# Immunity Protein 50 and a Nanobody: A Study in Molecular Recognition

The target is Immunity protein 50 from Clostridia. Every structure and every outcome described here was computed; none was measured in an assay.

Target, numbered sequentially: MWYDGIDRNTFIKQIYTKVPELLNVRIDAISLKRDGTEVSVVFDMPVYPDNPPEKWNGNNTVSIEISFFVISEFKLEMKDRYMYGNIDIFSHESKIKIVVDGSILCSFVAEAAVIQRMSAYIDTEI

Starting binder, a nanobody, numbered sequentially: EVQLVESGGGVVQPGGSLRLSCVASRINFDLDVMAWYRQTPGNQRDWLATINIDDKPRYADSVKGRFTVSRDNAKNTVYLQMNSLRPEDTALYYCRDLFGFYWGQGTLVTVSS

Predicted structure:
């Protein structure tokens, strides 16, 4: 699963009976931080959780932020200002490789990743 | 310079099969993520399939069950096996190196009776 190599992944496994694949997700931000040593990816989950915490009642969308650390080989190409795509995250020999492919193409290598936060909100346009 | 060369396109009847090949040069093919796209006139390129470095494939819903992506690292080649072809599969087919951001030149597939 895409989340297997990401730290702090217990909560996402609790709120979903089956954590969805990240196909054609809406991407809110890709941020290069701290002199290029950190990348943050913020996107909406493609499916609302089937076992959400009570404090999320009344919402319809979950935003997730994943931070990646010790970045190399960062590339980004934008084809459209409305950002969406498939997100693939996989591990190879203690590295994490990330590919976002859709209206943007983004790829990079990281040595560590963490789910920084998850929050619910109402998206009136979905 | 990186080159991706697609081949195997042609004219085929509905229900038929084709195997596309994409030969890559001057990339670290074993450590790359390869993908297939197609394009019809007047439209953007549509993603079809991706194969990662551990040979795990991912497919668009429109082709799942009919198309199979595979790779042969010894030949620096990625394949797209297309079965049960339909007229709507008529398109220019591209391979792409997702880490290097490179495109091939495309190979034309025409499905017509």
């Amino acid at each position: 699963m895409w989340y297997d190599g990401i730290d702090r992944n217990t909560f996402i496994k609790q709120i979903y009976t089956k954590v969805p694949e990240l196909l054609n997700v809406r991407i809110d931000a890709i941020s290069l931080k701290r002199d290029g040593t950190e990348v943050s990816v913020v996107f909406d989950m493609p499916v609302y959780p089937d076992n959400p915490p009570e404090k999320w009642n009344g919402n319809n969308t979950v935003s997730i932020e994943i931070s990646f650390f010790v970045i190399s080989e960062f590339k980004l190409e934008m084809k459209d200002r409305y950002m969406y795509g498939n997100i693939d995250i996989f591990s190879h020999e203690s590295k994490i490789k990330i590919v976002v492919d859709g209206s943007i193409l983004c790829s990079f290598v990281a040595e560590a990743a963490v789910i920084q936060r998850m929050s619910a909100y109402i998206d009136t346009e979905i | 310079e990186v080159q991706l060369v697609e081949s195997g396109g042609g004219v085929v009847q509905p229900g038929g099969s084709l195997r596309l090949s994409c030969v890559a040069s001057r990339i670290n093919f074993d450590l790359d993520v390869m993908a297939w796209y197609r394009q019809t006139p007047g439209n953007q390129r549509d993603w079809l399939a991706t194969i990662n470095i551990d040979d795990k494939p991912r497919y668009a819903d429109s082709v799942k069950g009919r198309f199979t992506v595979s790779r042969d690292n010894a030949k620096n080649t990625v394949y797209l096996q297309m079965n049960s072809l339909r007229p709507e599969d008529t398109a220019l087919y591209y391979c792409r190196d997702l880490f290097g951001f490179y495109w091939g030149q495309g190979t034309l597939v025409t499905v017509s009776s």

## 1. p.Phe99Tyr

The first mutant carried p.Phe99Tyr, in the CDR3 loop. Taking on this change was predicted to impair the binder's engagement with the target, and the starting design remained the incumbent. Neither version gave a reliable modelled pose, so no contacts can be compared. The change adds a polar hydroxyl to an aromatic ring, but whether that caused the drop cannot be read from the models.

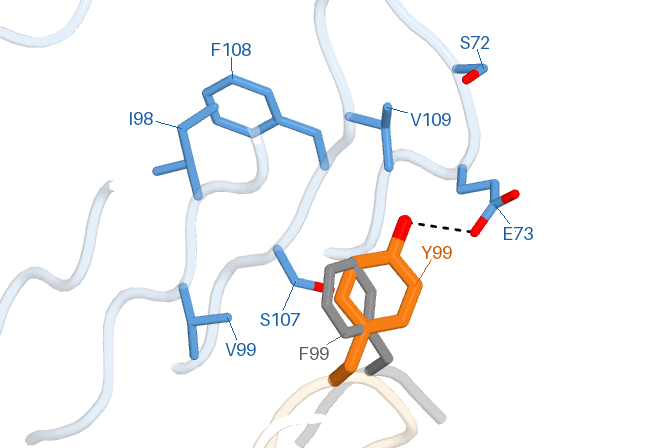
Close-up of p.Phe99Tyr, with the old side chain in gray, the new one in orange and target residues, including Val99, Ser107 and Phe108, in blue. Throughout, dashed lines are the polar contacts of just the one model drawn; only those that persist from model to model count as bonds in the text.

## 2. p.Leu31Pro and p.Leu98Ala

This mutant paired p.Leu31Pro in CDR1 with p.Leu98Ala in CDR3. With both introduced, the binder became a tighter one by prediction, and it replaced the incumbent. The earlier contacts were unknown. In the new model, Pro31 had no lasting contact with the target, while Ala98 sat lightly against target Val99, Asp101 and Ser107. A small side chain may have suited that close approach, though the two changes were not separated.

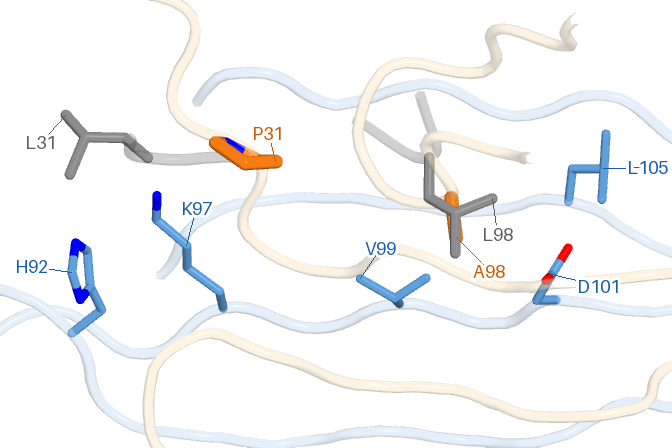
Close-up of p.Leu98Ala and p.Leu31Pro, with target residues His92, Lys97, Val99, Asp101 and Leu105.

## 3. p.Ile53Phe and p.Gly100Arg

Here p.Ile53Phe in CDR2 was joined by p.Gly100Arg in CDR3. The computed verdict on the pair was neutral, and the incumbent stayed. Ile53 had only brushed target His92; Phe53 lay firmly against target Phe90 and His92. Gly100 had touched target Lys75 lightly, and Arg100 kept no steady contact, perhaps because two positive charges repel. Binder residues Asp32, Phe99 and Phe101 also lost contacts, with target Phe90, Lys97 and Leu76 respectively, which may have offset the aromatic gain.

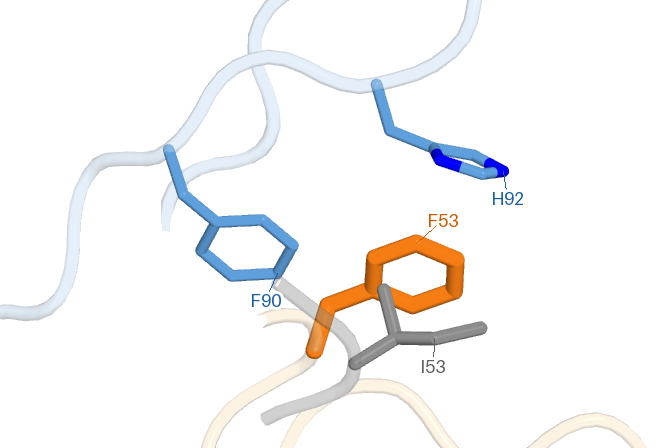
Close-up of p.Ile53Phe, with target residues Phe90 and His92.

## 4. p.Phe99Gln and p.Phe101Val

This mutant changed two CDR3 aromatics, through p.Phe99Gln and p.Phe101Val. Against the target, it was predicted to perform far worse than the incumbent, which was kept. Phe99 had nestled among target Lys97, Val99, Ser107, Phe108 and Val109, with its backbone hydrogen-bonded to Ser107. Phe101 had rested against target Lys75, Leu76, Leu105, Cys106 and Ser107. With both replaced, no reliable pose remained. Loss of aromatic surface is a likely reason, but the pair does not show which position mattered more.

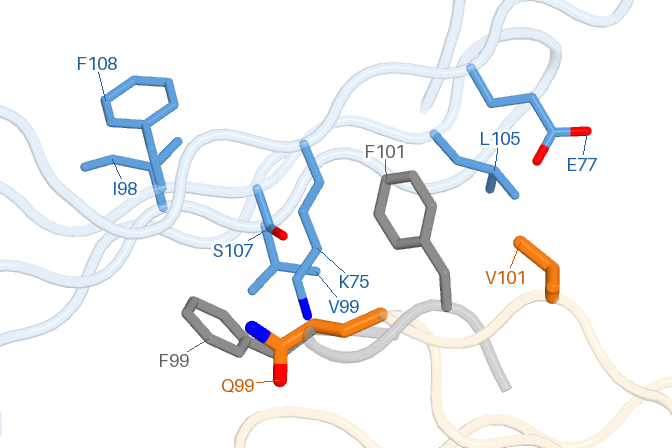
Close-up of p.Phe99Gln and p.Phe101Val, with target residues including Lys75, Val99, Leu105, Ser107 and Phe108.

## 5. p.Asp32Ile and p.Lys56Tyr

The next mutant combined p.Asp32Ile in CDR1 with p.Lys56Tyr in CDR2. The binder's modelled hold on the target was stronger, and this became the incumbent. Asp32 had touched target Phe90 and formed a salt bridge with target Lys97; Ile32 gave up the charge pairing but lay against both residues. Lys56 had made no steady contact, whereas Tyr56 packed against target Glu21 and hydrogen-bonded to it. These gains came despite lost contacts between binder Tyr37 and target Asp101, and between binder Phe99 and target Lys97. The new polar and aromatic contact at Glu21 may have helped, but the changes were not tested apart.

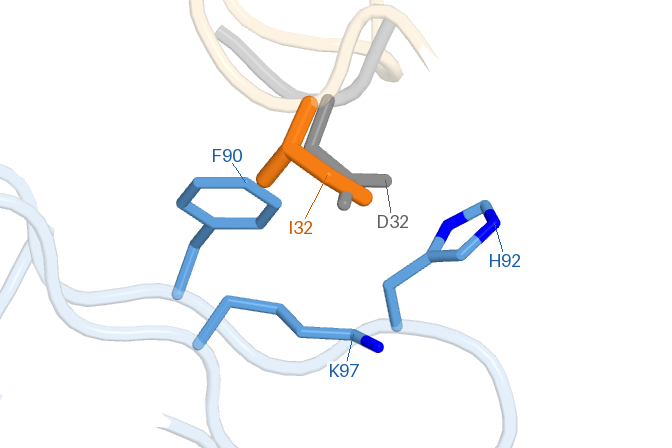
Close-up of p.Asp32Ile, with target residues Phe90, His92 and Lys97.

## 6. p.Asp55Gly and p.Pro57Ala

Two neighbouring CDR2 positions changed here, by p.Asp55Gly and p.Pro57Ala. With them, the binder's engagement with the target was predicted to be enhanced, and the mutant was carried forward. Neither the old residues nor the new ones made steady contact with the target. The contacts therefore do not explain the gain, and it cannot be assigned to either change.

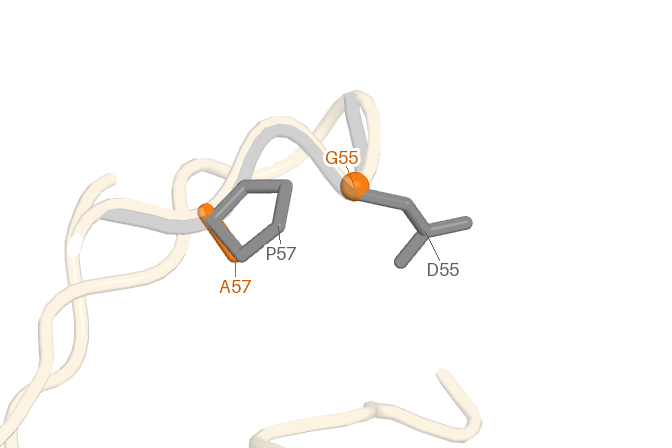
Close-up of p.Asp55Gly and p.Pro57Ala, with no target residue near enough to be drawn.

## 7. p.Phe101Tyr

This mutant carried a single CDR3 change, p.Phe101Tyr. Once it was introduced, the binder became a far weaker one by prediction, and the incumbent stood. Phe101 had packed against target Lys75, Leu76, Glu77, Leu105 and Cys106; with Tyr101, no dependable pose was found. The ring was retained, so the added polar hydroxyl was probably unwelcome in this setting.

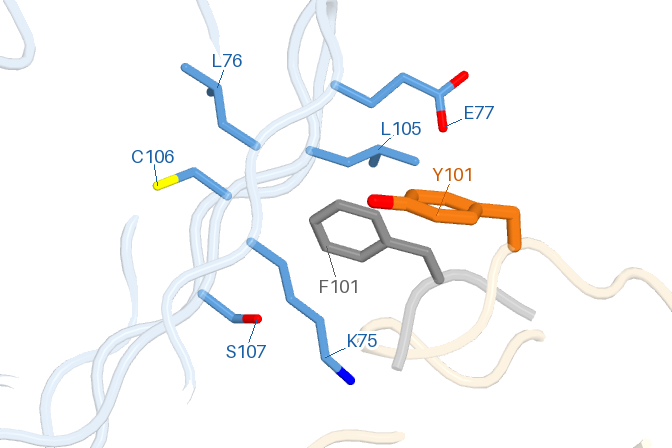
Close-up of p.Phe101Tyr, with target residues including Lys75, Leu76, Glu77, Leu105 and Cys106.

## 8. p.Ile53Thr and p.Phe99Leu

Here p.Ile53Thr in CDR2 accompanied p.Phe99Leu in CDR3. The predicted verdict was strongly unfavorable, and the incumbent was retained. Ile53 had lain against target Phe90 and His92. Phe99 had packed among target Val99, Ser107, Phe108 and Val109, with its backbone hydrogen-bonded to Ser107. The mutant gave no reliable pose. Leucine is greasy but not aromatic, and threonine is more polar than isoleucine; either loss could have contributed.

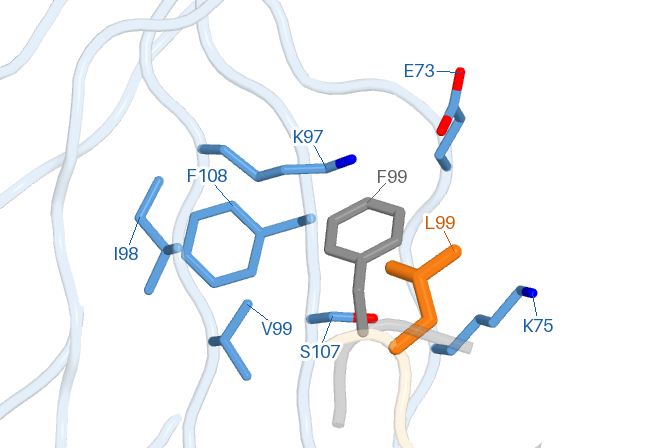
Close-up of p.Phe99Leu, with target residues including Lys97, Val99, Ser107 and Phe108.

## 9. p.Arg96Pro

The change p.Arg96Pro fell at the start of CDR3. Against the target, this mutant was predicted to perform far worse than the incumbent, which remained in place. Arg96 had packed against target Asp101 and Leu105 and formed a salt bridge with Asp101. Proline carries no charge and cannot make that bridge, a plausible reason for the loss of any reliable pose.

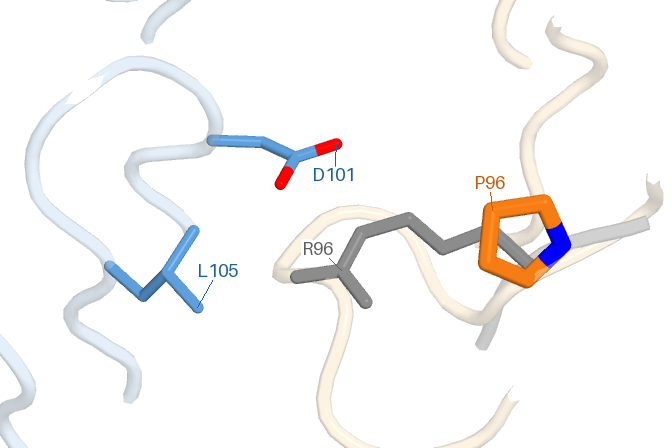
Close-up of p.Arg96Pro, with the mutant laid onto the earlier design's pose beside target residues Asp101 and Leu105.

## 10. p.Tyr56Phe and p.Phe101Gln

This mutant joined p.Tyr56Phe in CDR2 to p.Phe101Gln in CDR3. The binder's modelled hold on the target was far weaker, and the incumbent did not change. Tyr56 had packed against target Glu21 and hydrogen-bonded to it; phenylalanine lacks the hydroxyl for such a bond. Phe101 had lain against target Lys75, Leu76, Glu77, Leu105 and Cys106, a contact that polar glutamine would probably fill poorly. No reliable pose survived, and the two effects cannot be separated.

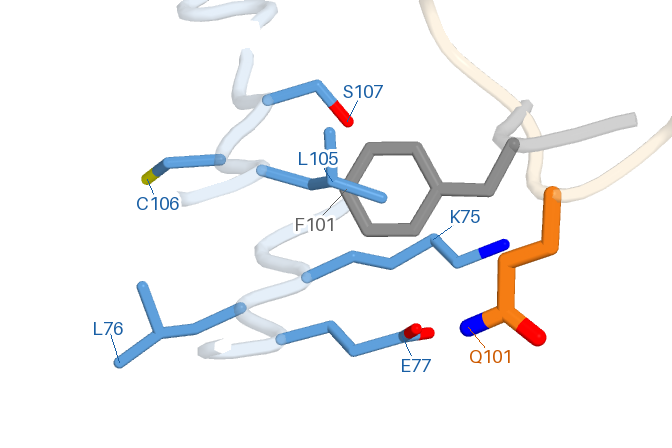
Close-up of p.Phe101Gln, with the mutant laid onto the earlier design's pose beside target residues including Lys75, Leu76, Glu77 and Leu105.

## 11. p.Asn52Arg and p.Tyr56Lys

Two CDR2 changes, p.Asn52Arg and p.Tyr56Lys, were made together. With them, the binder's engagement with the target was predicted to be preserved, and the incumbent stayed. Arg52 kept Asn52's contact with target Phe90. Lys56 lost Tyr56's packing and hydrogen bond with target Glu21, and only grazed target Met1. Elsewhere, binder Asp54 lost its hydrogen bond to target His92, and binder Arg58 lost both its hydrogen bond to the backbone of target Ile87 and its salt bridge with target Asp88. The contacts do not explain why so many losses cost so little.

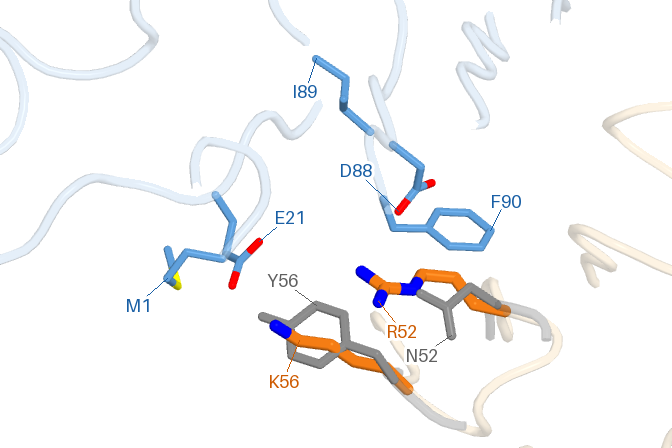
Close-up of p.Asn52Arg and p.Tyr56Lys, with target residues including Met1, Glu21, Asp88 and Phe90.

## 12. p.Gly100Asn

A single CDR3 change, p.Gly100Asn, defined this mutant. Once it was introduced, the binder became a tighter one by prediction, and it was adopted as the incumbent. Gly100 had made a backbone hydrogen bond to target Lys75; Asn100 met the same lysine only lightly. The direct contacts thus shrank while the ranking rose, and they offer no explanation.

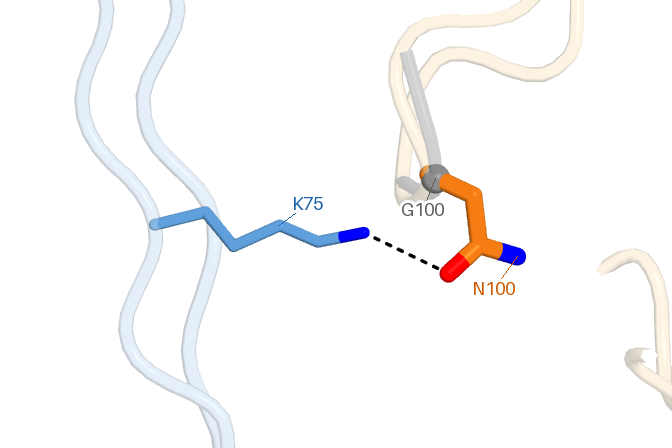
Close-up of p.Gly100Asn, with target residue Lys75.

## 13. p.Ile32Asp and p.Asn100Gly

This mutant restored two earlier residues, through p.Ile32Asp in CDR1 and p.Asn100Gly in CDR3. The computed verdict was strongly unfavorable, and the incumbent was kept. Ile32 had lain against target Phe90 and Lys97; Asp32 regained a salt bridge with Lys97 but lost Phe90. Gly100 regained its backbone hydrogen bond to target Lys75. Losing greasy contact with Phe90 may have mattered, but the contacts alone hardly account for so large a drop.

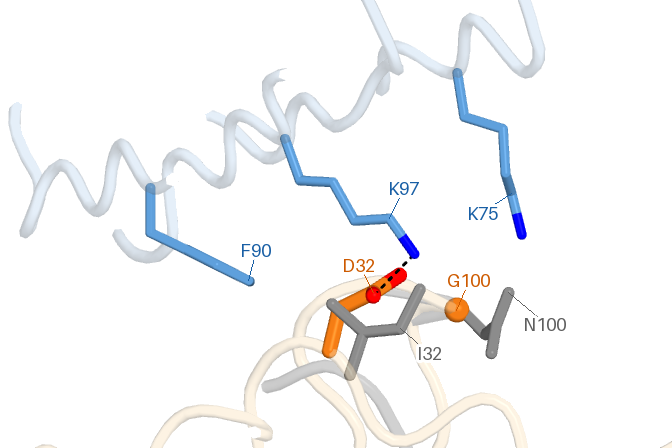
Close-up of p.Ile32Asp and p.Asn100Gly, with target residues Lys75, Phe90 and Lys97.

## 14. p.Ile53Val and p.Asp54Asn

Adjacent CDR2 positions carried p.Ile53Val and p.Asp54Asn. Against the target, the mutant was predicted to perform on par with the incumbent, which was retained. Val53 kept Ile53's contacts with target Phe90 and His92. Asn54 kept Asp54's hydrogen bond to target His92 and added one to the backbone of target Ser91. Both replacements were close in size to the originals, which probably explains the small effect.

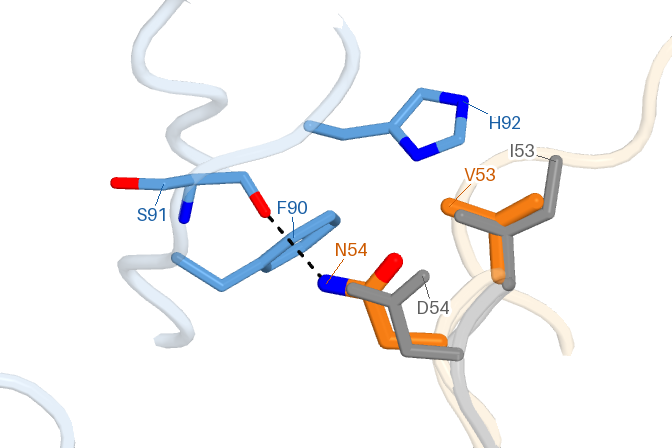
Close-up of p.Asp54Asn and p.Ile53Val, with target residues Phe90, Ser91 and His92.

## 15. p.Asp54Tyr

The change here was p.Asp54Tyr, in CDR2. The binder's modelled hold on the target was weaker, and the incumbent stayed. Tyr54 kept the hydrogen bond to target His92 and also packed against His92 and target Phe90, while binder Phe101 gained contact with target Leu76. Binder Ile53, however, lost its contact with Phe90. The bulky ring may have crowded its neighbour.

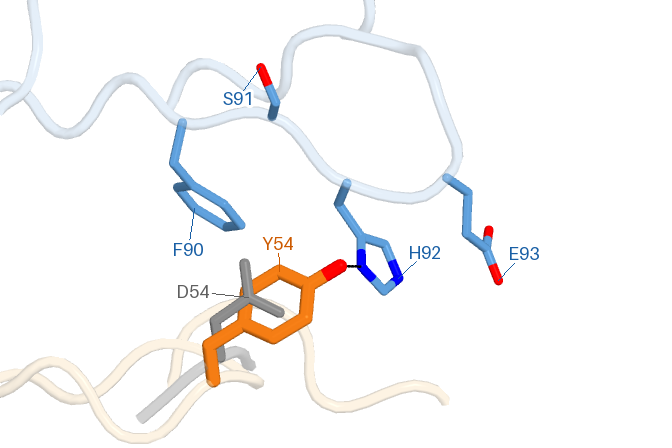
Close-up of p.Asp54Tyr, with target residues Phe90, Ser91, His92 and Glu93.

## 16. p.Asn52Asp and p.Phe99Asn

This mutant paired p.Asn52Asp in CDR2 with p.Phe99Asn in CDR3. With both, the binder's engagement with the target was predicted to be severely impaired, and the incumbent held its place. Asn52 had lain against target Phe90. Phe99 had packed among target Val99, Ser107, Phe108 and Val109, with its backbone hydrogen-bonded to Ser107. No reliable pose remained. Trading an aromatic ring for a small polar group is a likely contributor, though the pair leaves the blame shared.

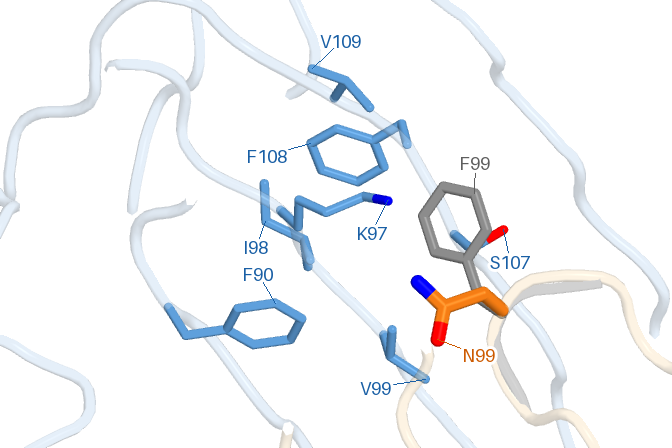
Close-up of p.Phe99Asn, with target residues including Phe90, Val99, Ser107, Phe108 and Val109.

## 17. p.Ala98Arg

The change p.Ala98Arg lay in CDR3. Once it was introduced, the binder became a far weaker one by prediction, and the incumbent was not displaced. Ala98 had packed against target Asp101. Arginine's charge is opposite to that of Asp101, yet no reliable pose was found, so its bulk was probably the problem.

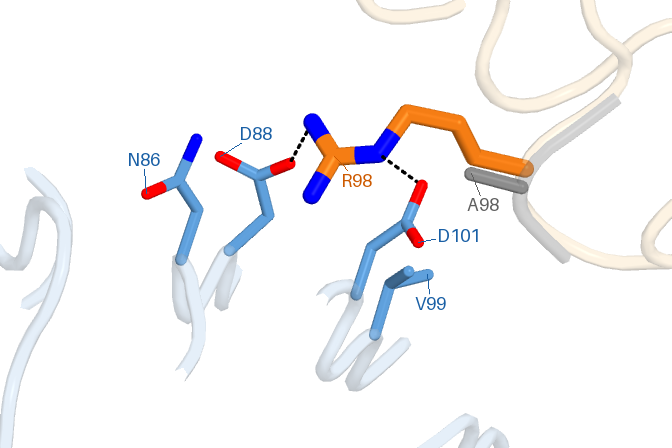
Close-up of p.Ala98Arg, with target residues Asn86, Asp88, Val99 and Asp101.

## The Overall Best

The best design was the p.Gly100Asn mutant, which also carried p.Leu31Pro, p.Asp32Ile, p.Asp55Gly, p.Lys56Tyr, p.Pro57Ala and p.Leu98Ala. It was predicted to bind far better than the starting design.

Final binder: EVQLVESGGGVVQPGGSLRLSCVASRINFDPIVMAWYRQTPGNQRDWLATINIDGYARYADSVKGRFTVSRDNAKNTVYLQMNSLRPEDTALYYCRDAFNFYWGQGTLVTVSS

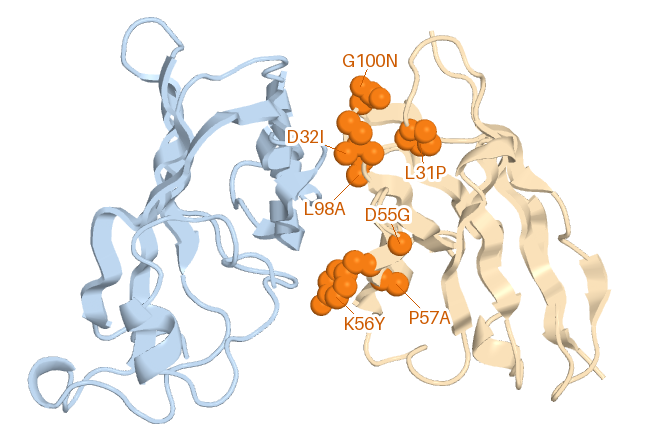
The whole final complex, with the target in pale blue, the binder in pale orange and the side chains that differ from the start as orange spheres.

## What Immunity Protein 50 Asks of a Binder

The predictions favored an aromatic, nonpolar anchor in CDR3. Phenylalanine at binder position 101 met target Lys75, Glu77, Leu105 and Cys106, and even tyrosine there was costly; valine and glutamine failed too, though alongside other changes. Phenylalanine at 99 met target Val99, Ser107, Phe108 and Val109. Tyrosine ranked worse there, while glutamine, leucine and asparagine appeared only in failing pairs.

Beside these anchors, the predictions favored a positive charge at 96, facing target Asp101, and a small residue at 98, where arginine was too much.

Around target Phe90 and His92, position 53 accepted isoleucine, valine or phenylalanine; threonine appeared only in a failing pair. Position 54 suited aspartate or asparagine better than bulky tyrosine. Isoleucine at 32 looked better than aspartate, but both comparisons involved a second change.

Tyrosine at 56 reached target Glu21, yet lysine was tolerated there alongside arginine at 52. Arg58 paired with target Glu21 and Asp88 but was never varied, so its importance is untested. Asparagine at 100, and glycine and alanine at 55 and 57, accompanied gains that contacts do not explain.

For a new binder, the predictions favor keeping both CDR3 phenylalanines and Arg96, keeping position 98 small, and avoiding polar replacements at the anchors or bulk at 54.